Scientist: A helix-borne tryptophan stands out among the leucines and acidic residues of this site. The target is a RES domain-containing protein from an unclassified Streptomyces, and the binder is a 92-residue minibinder.

Target: MSILPDQDQADEALRSRSAERTYEQLLVADRLTTAELDYLIGGIWSGAEFPDRHLDRDTWRWLFKVAGFTIDGTSAERPAEPIVLWRGSVPERRTDWSWSTNRSIAEGYANGTAARRPTGRLYTVLAPPESLLCANNCRGEDEIVVDTRGLQIEVLR

Starting binder: EEEEEEEEEREELLFLLLLAVAAKLRRKFPNNPAVIEEIDRILEEALEGDTSSTEVLKRFGKIYRKNQGFKGDDGWDDDDDDDDDRRRRRER

Computed backbone of the complex, before any changes:
């Protein structure tokens, strides 16, 4: 029943077990395939309302570069040609990375009809293949995550 | 509320992510003991609660950029052995 006779020994045993657990987690993480890592990175991104609150853009750029391009967490070929994307947002957030291939979805965000977003503008960009980080279609928003650094973002209305 | 559960779950995913990234970094620079030692020190800090998963990932990204962006010899993914036999010979 009792694993330790006093509090100091109990604290040391807990620290020791925590280290062993982390080693086992490292072994599991070491066995993750590229596809599984890509799935994890995309999941953390799409689950966050404001992803840049937790990781800066340089860190996200690096993570997506390590992950490679994915569609719904599955490794996929990046589109070979530039694609047109749309985003509805307030002007100060026009360089955020969540864009859509579906203009109607972006218009919903621009008009403030997409949930609790303030009314903003509709933006568009022609995104070259190398700027495309991943695609997330599972939430029904036809989302493309794109690194907007250096891209020319145009306002439509 | 749902926001608290989602945040806790995301912190667990961030921790798993940092472990997976550490493993990949160690494999990317297998013959660079200084990089491997730095990665392991950062992991120890995270295990002891001395730094957050977010900060660890930032530090790993800096290690990657520092050691990948050294373009003078292209050592991390090329072999400059022109006999074409042993790619793996050239890792630094």
């Amino acid at each position: 029943m009792s694993i330790l006779p006093d509090q100091d020994q109990a604290d040391e045993a807990l620290r020791s077990r925590s280290a062993e657990r982390t080693y086992e987690q490292l072994l599991v993480a070491d066995r993750l395939t590229t596809a599984e890592l890509d799935y994890l990175i995309g999941g953390i991104w799409s689950g966050a309302e404001f992803p840049d609150r937790h990781l800066d853009r340089d860190t996200w750029r690096w993570l997506f570069k390590v992950a490679g391009f994915t569609i719904d967490g599955t490794s996929a070929e990046r589109p070979a040609e530039p694609i047109v994307l749309w985003r509805g947002s307030v002007p100060e957030r026009r360089t955020d990375w969540s864009w859509s291939t579906n203009r109607s979805i972006a218009e919903g965000y621009a008009n403030g009809t997409a949930a609790r977003r303030p009314t903003g503008r509709l933006y568009t960009v022609l995104a070259p293949p190398e700027s495309l980080l991943c695609a997330n279609n599972c939430r029904g928003e036809d989302e493309i995550v794109v690194d907007t650094r250096g891209l020319q973002i145009e306002v439509l209305r | 509320e749902e926001e608290e559960e989602e945040e806790e779950e995301r912190e667990e995913l961030l921790f798993l992510l940092l472990l997976a990234v550490a493993a990949k970094l160690r494999r990317k620079f297998p013959n660079n003991p200084a990089v491997i030692e730095e990665i392991d020190r950062i992991l120890e800090e995270a295990l002891e609660g001395d730094t957050s998963s977010t900060e660890v990932l930032k530090r790993f990204g800096k290690i990657y950029r520092k050691n990948q962006g050294f373009k003078g010899d292209d050592g991390w993914d090329d072999d400059d052995d022109d006999d074409d036999d042993r790619r793996r010979r050239r890792e630094r």

Colleague: The structures and binding effects are plausible, but all are computed, not measured.

Scientist: The first mutant combines A22V, L47E and G61R. The binder's A22 has no steady contact, L47 rests on target T22, and G61 grazes that tryptophan, W62. What happens?

Colleague: It is predicted to bind more tightly and becomes the current lead. V22 and E47 make no lasting contact, but R61 forms salt bridges with target D56 and D58, hydrogen-bonds to T59 and lies against W62. Arginine's long stem and positive tip suit this acidic, aromatic patch, though the pose shifts and the mutations aren't separated.

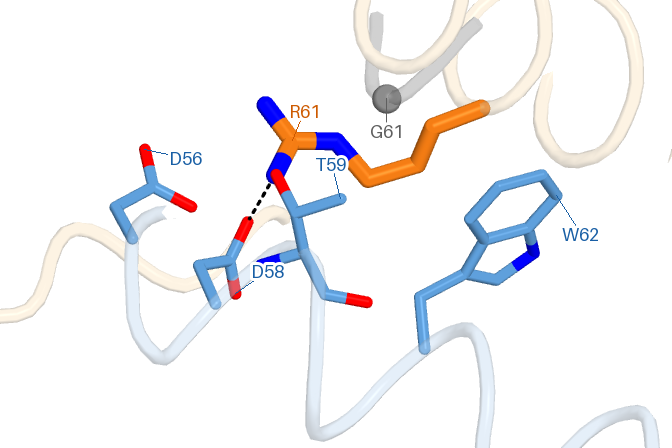
G61R near target D56, D58, T59 and W62, with the old side chain gray, the new one orange and target residues blue. These views use one predicted model apiece and draw its polar contacts as dashes; the text follows the consensus of the predictions, so the two can differ.

Scientist: What about V21T and K24R? V21 touches target L37 and W62, while K24 meets L37 and V66 and pairs with D38.

Colleague: The modelled interaction gets weaker. R24 keeps those partners and adds target A67 and a backbone hydrogen bond to V66. T21 trades L37 for L63, and its hydroxyl may suit these greasy surroundings poorly.

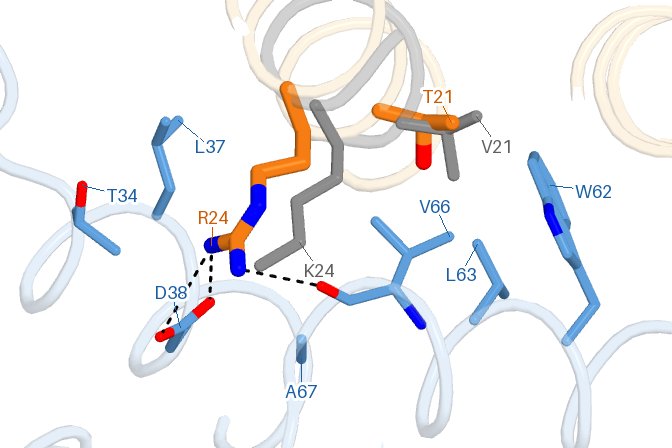
V21T and K24R near target L37, D38, W62 and V66.

Scientist: Binder Y64 leans on target W62. How does Y64L fare?

Colleague: It is predicted to impair binding severely, and no reliable pose emerges. Leucine probably cannot replace a broad aromatic ring against tryptophan.

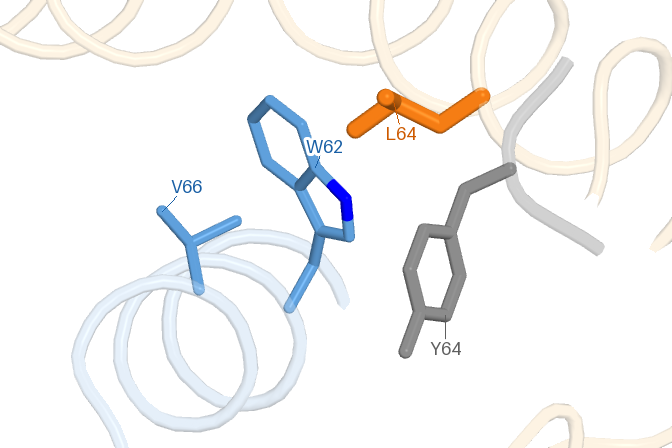
Y64L beside target W62 and V66.

Scientist: And E9K with E48R, where neither glutamate steadily touches the target?

Colleague: The predicted effect is positive, so both join the current lead. Neither new residue makes steady contact. Reducing the binder's negative charge might help against an acidic target.

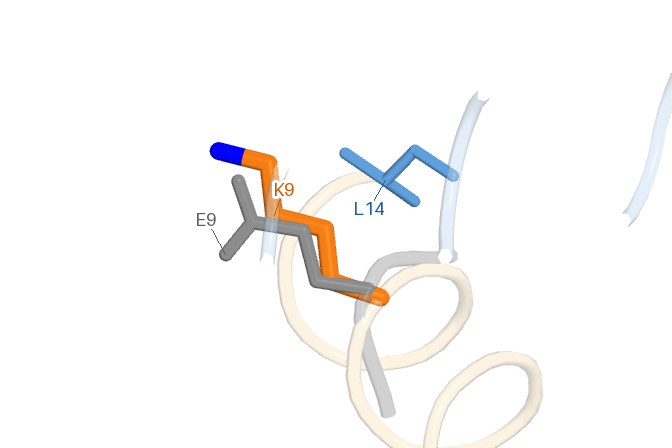
E9K near target L14.

Scientist: R27 and D85 also lack steady partners in the current lead. What do R27L and D85E do?

Colleague: They are computed to be highly unfavorable. L27 only brushes target T34, and E85 stays clear. In the shifted pose, binder L17 loses target W60 and V21 loses L37, so the damage may be indirect.

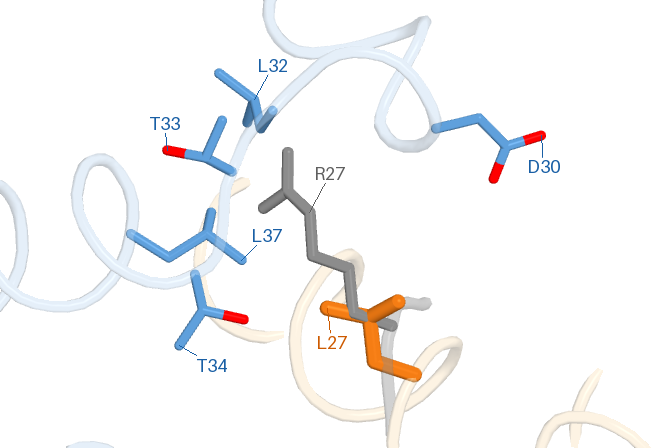
R27L near target D30, L32 and T34.

Scientist: Consider L17I, L19F and L43I. L17 sits against target I44 and W60, L19 skims L32, and L43 has no regular contact.

Colleague: This mutant is predicted to bind far more weakly. I17 keeps I44 but swaps W60 for L63, F19 grazes T33, and I43 stays uninvolved. Binder R61 also loses target D58 and T59. Isoleucine's earlier branching may alter the fit, but no mutation is isolated.

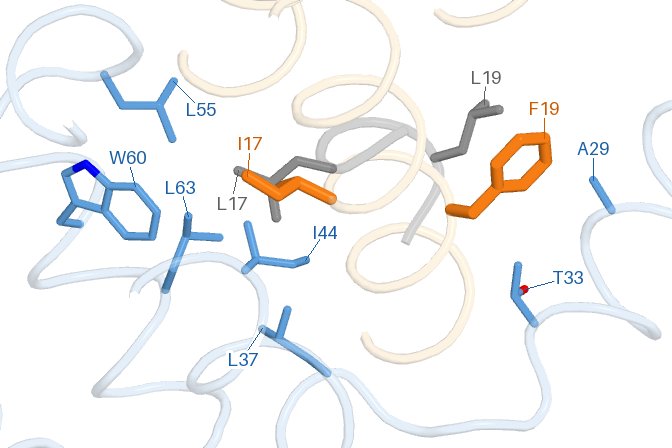
L17I and L19F near target T33, I44, W60 and L63.

Scientist: What of K9R, E11T and A23I, all at positions without steady contacts?

Colleague: The predicted effect is strongly negative, with no dependable pose. Isoleucine might crowd the interface, but the culprit is uncertain.

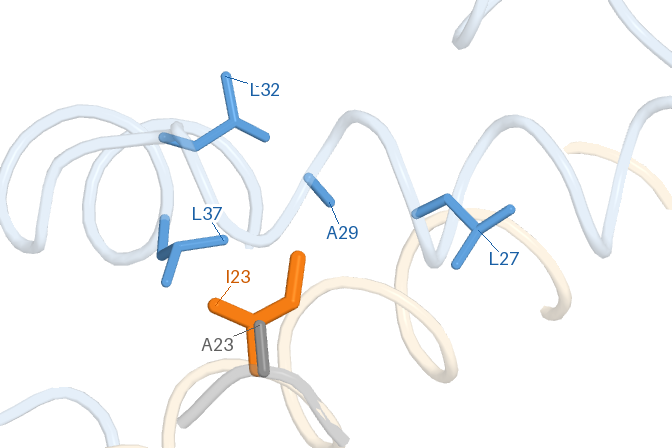
A23I near target L27, A29, L32 and L37.

Scientist: And A23V alone, at that same noncontacting alanine?

Colleague: It is predicted to impair binding. V23 reaches target A29, D30 and L37, but binder A20 and V21 lose L37, and Y64 loses V66. The extra bulk seems to displace existing packing.

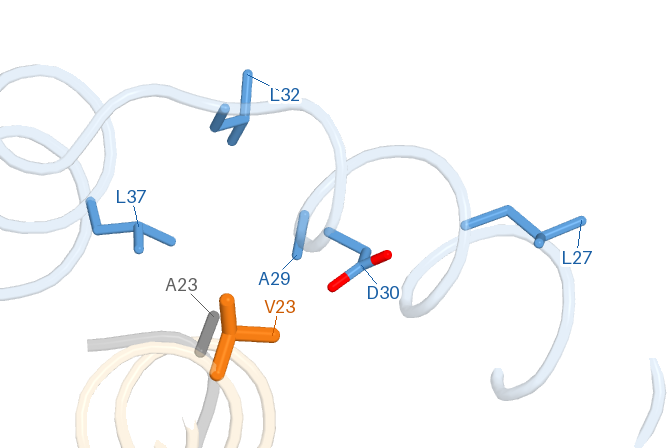
A23V near target A29, D30 and L37.

Scientist: Take E12Q, L13W and V21W. Of these positions, only V21 has steady partners now, target L37 and W62.

Colleague: The modelled interaction gets much weaker, and no trustworthy pose remains. Tryptophan may be too large for valine's niche, though the other mutations could contribute.

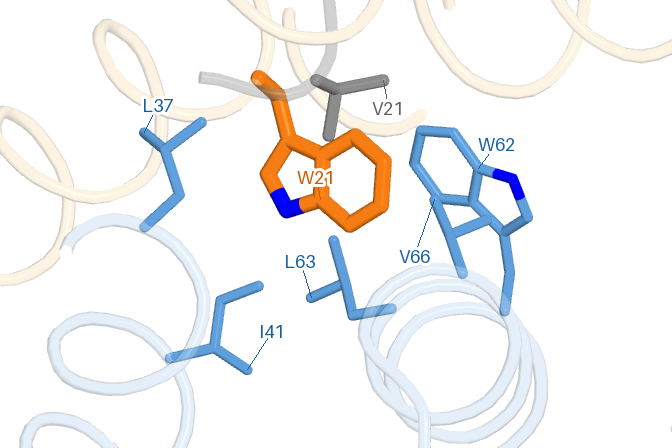
V21W among target L37, I41, W62, L63 and V66.

Scientist: How about L19A, R61F and Y64F? L19 grazes target L32, R61 engages D58, T59 and W62, and Y64 covers W62 and V66.

Colleague: Together they are computed to be very unfavorable, leaving no credible pose. Phenylalanine cannot make R61's salt bridge or hydrogen bond, a likely cost. The role of Y64's hydroxyl remains unresolved.

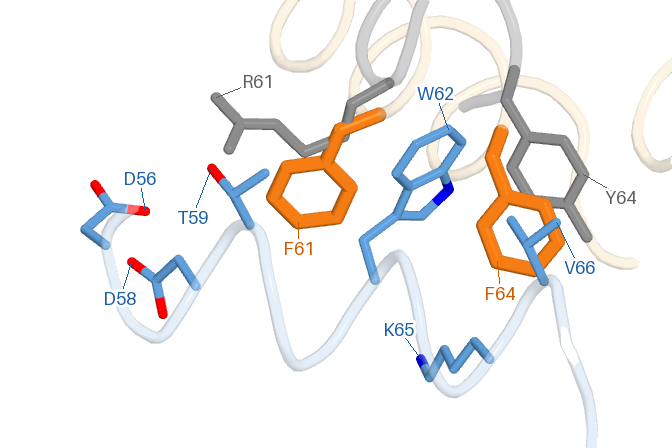
R61F and Y64F near target D58, T59, W62 and V66.

Scientist: G75 sits in a binder loop without target contacts. What does G75E do?

Colleague: Predicted binding is essentially unchanged, and the current lead stays. E75 finds no partner either.

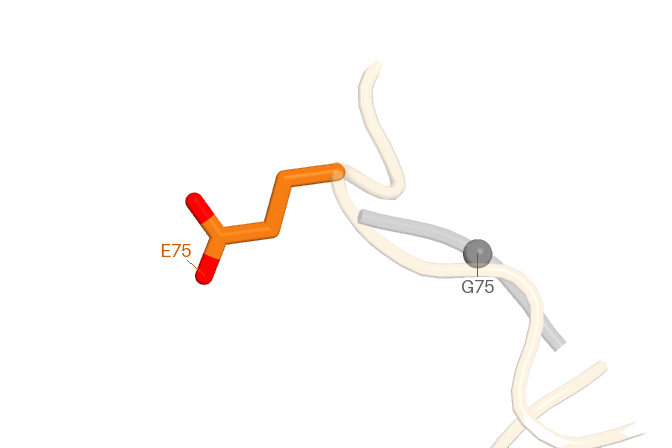
G75E, with no target residue close enough to draw.

Scientist: Binder T54 rests against target L55. What about T54A?

Colleague: It is predicted to improve binding and is carried forward. A54 only brushes target H54 and L55, while binder K24 gains a salt bridge with target E36. The smaller, helix-friendly residue may let the binder settle better.

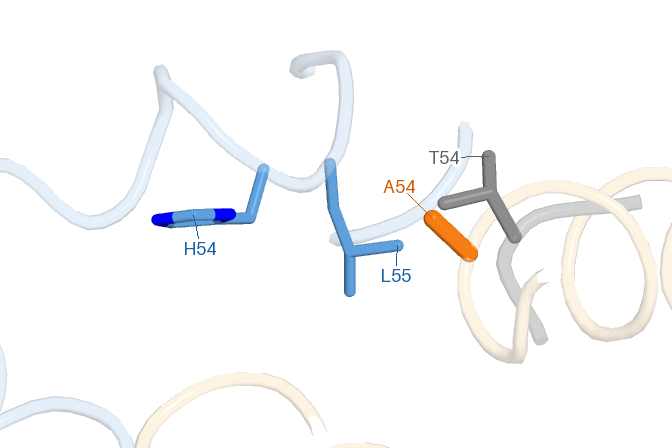
T54A beside target H54 and L55.

Scientist: What about K9R, R10M and L19R? K9 has no steady partner, and L19 skims target A29. R10 touches and hydrogen-bonds to target H54, but lies near the like-charged R53.

Colleague: The modelled interaction gets stronger, making this the current lead. M10 nestles against target A48 and H54, R9 stays free, and R19 grazes L32. Binder L13, L57 and F60 gain target I44, L63 and W62 respectively, though K24 loses E36. Methionine plausibly preserves packing without the repulsion, but the credit can't be divided.

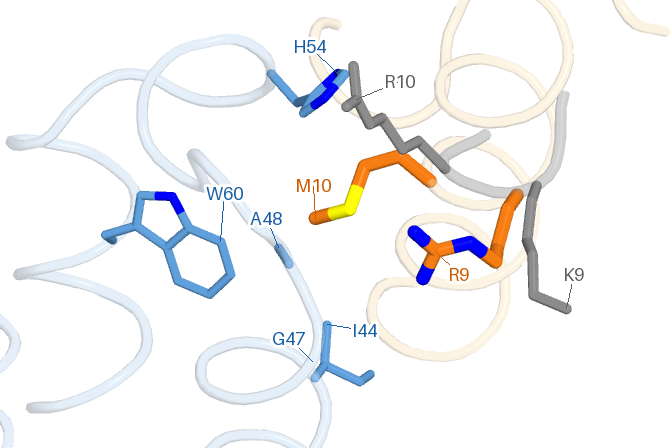
R10M and K9R near target I44, A48 and H54.

Scientist: And D83N, where the aspartate makes no lasting contact?

Colleague: The predicted effect is about neutral, so it isn't kept. N83 makes no lasting contact either.

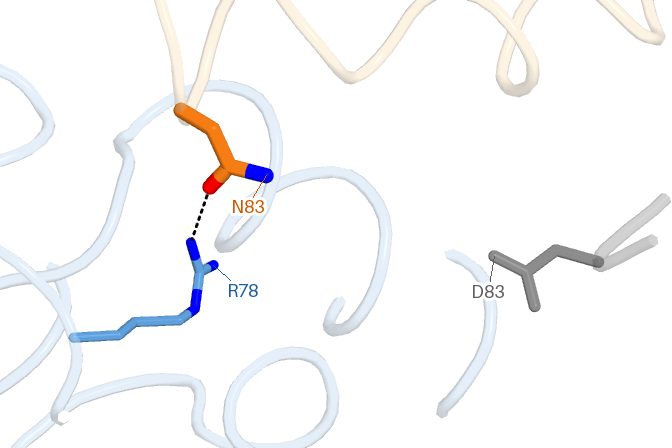
D83N near target R78.

Scientist: What happens with A20R, L25P and D83A? A20 touches target L37, L25 brushes W62, and D83 has no partner.

Colleague: This mutant is predicted to bind much more weakly. R20 still meets L37, while P25 and A83 have no steady contacts. Binder M10, L17 and V21 lose target A48, W60 and L37 respectively. Proline may distort the first helix, or arginine may crowd it.

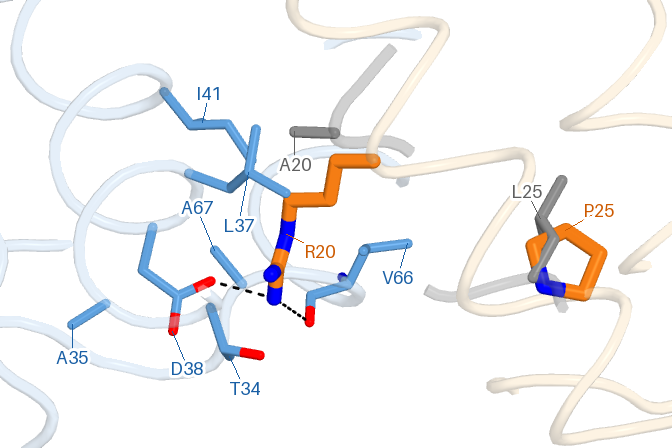
A20R and L25P near target L37, D38 and V66.

Scientist: Which design comes out best overall?

Colleague: The one carrying E9R, R10M, L19R, A22V, L47E, E48R, T54A and G61R. It is predicted to bind far more tightly than the start, with a confidently modelled interface.

Final binder: EEEEEEEERMEELLFLLLRAVVAKLRRKFPNNPAVIEEIDRILEEAERGDTSSAEVLKRFRKIYRKNQGFKGDDGWDDDDDDDDDRRRRRER

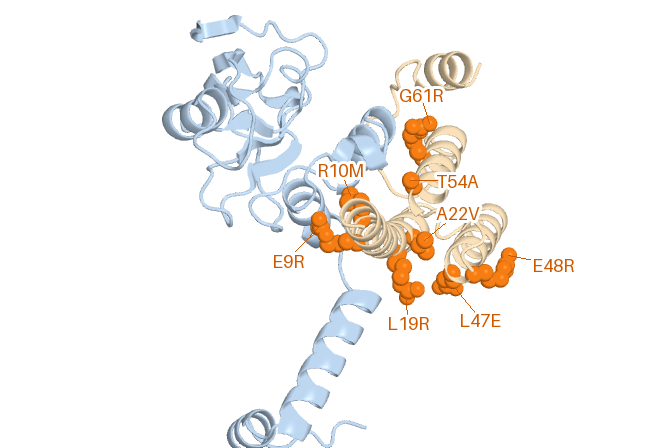
The final complex, with the target pale blue, the binder pale orange and side chains that differ from the start as orange spheres.

Scientist: So what does this target want?

Colleague: The predictions favor moderately sized nonpolar residues along the binder's first helix: M10 against target A48 and H54, L13 and L17 against I44, and A20 and V21 against L37. On the third helix, they favor aromatic F60 and Y64 against target W62, L57 against L55 and L63, and small A54. Positive side chains suit the acidic rim, with binder R61, K58 and R65 meeting target D56 and D58, and R27 meeting E36.

The clearest things to avoid are enlarging binder A23 and replacing Y64 with leucine. The combined mutants also caution against polar or bulky residues at 21, branching changes at 17, losing arginine at 27 or 61, and proline in the first helix.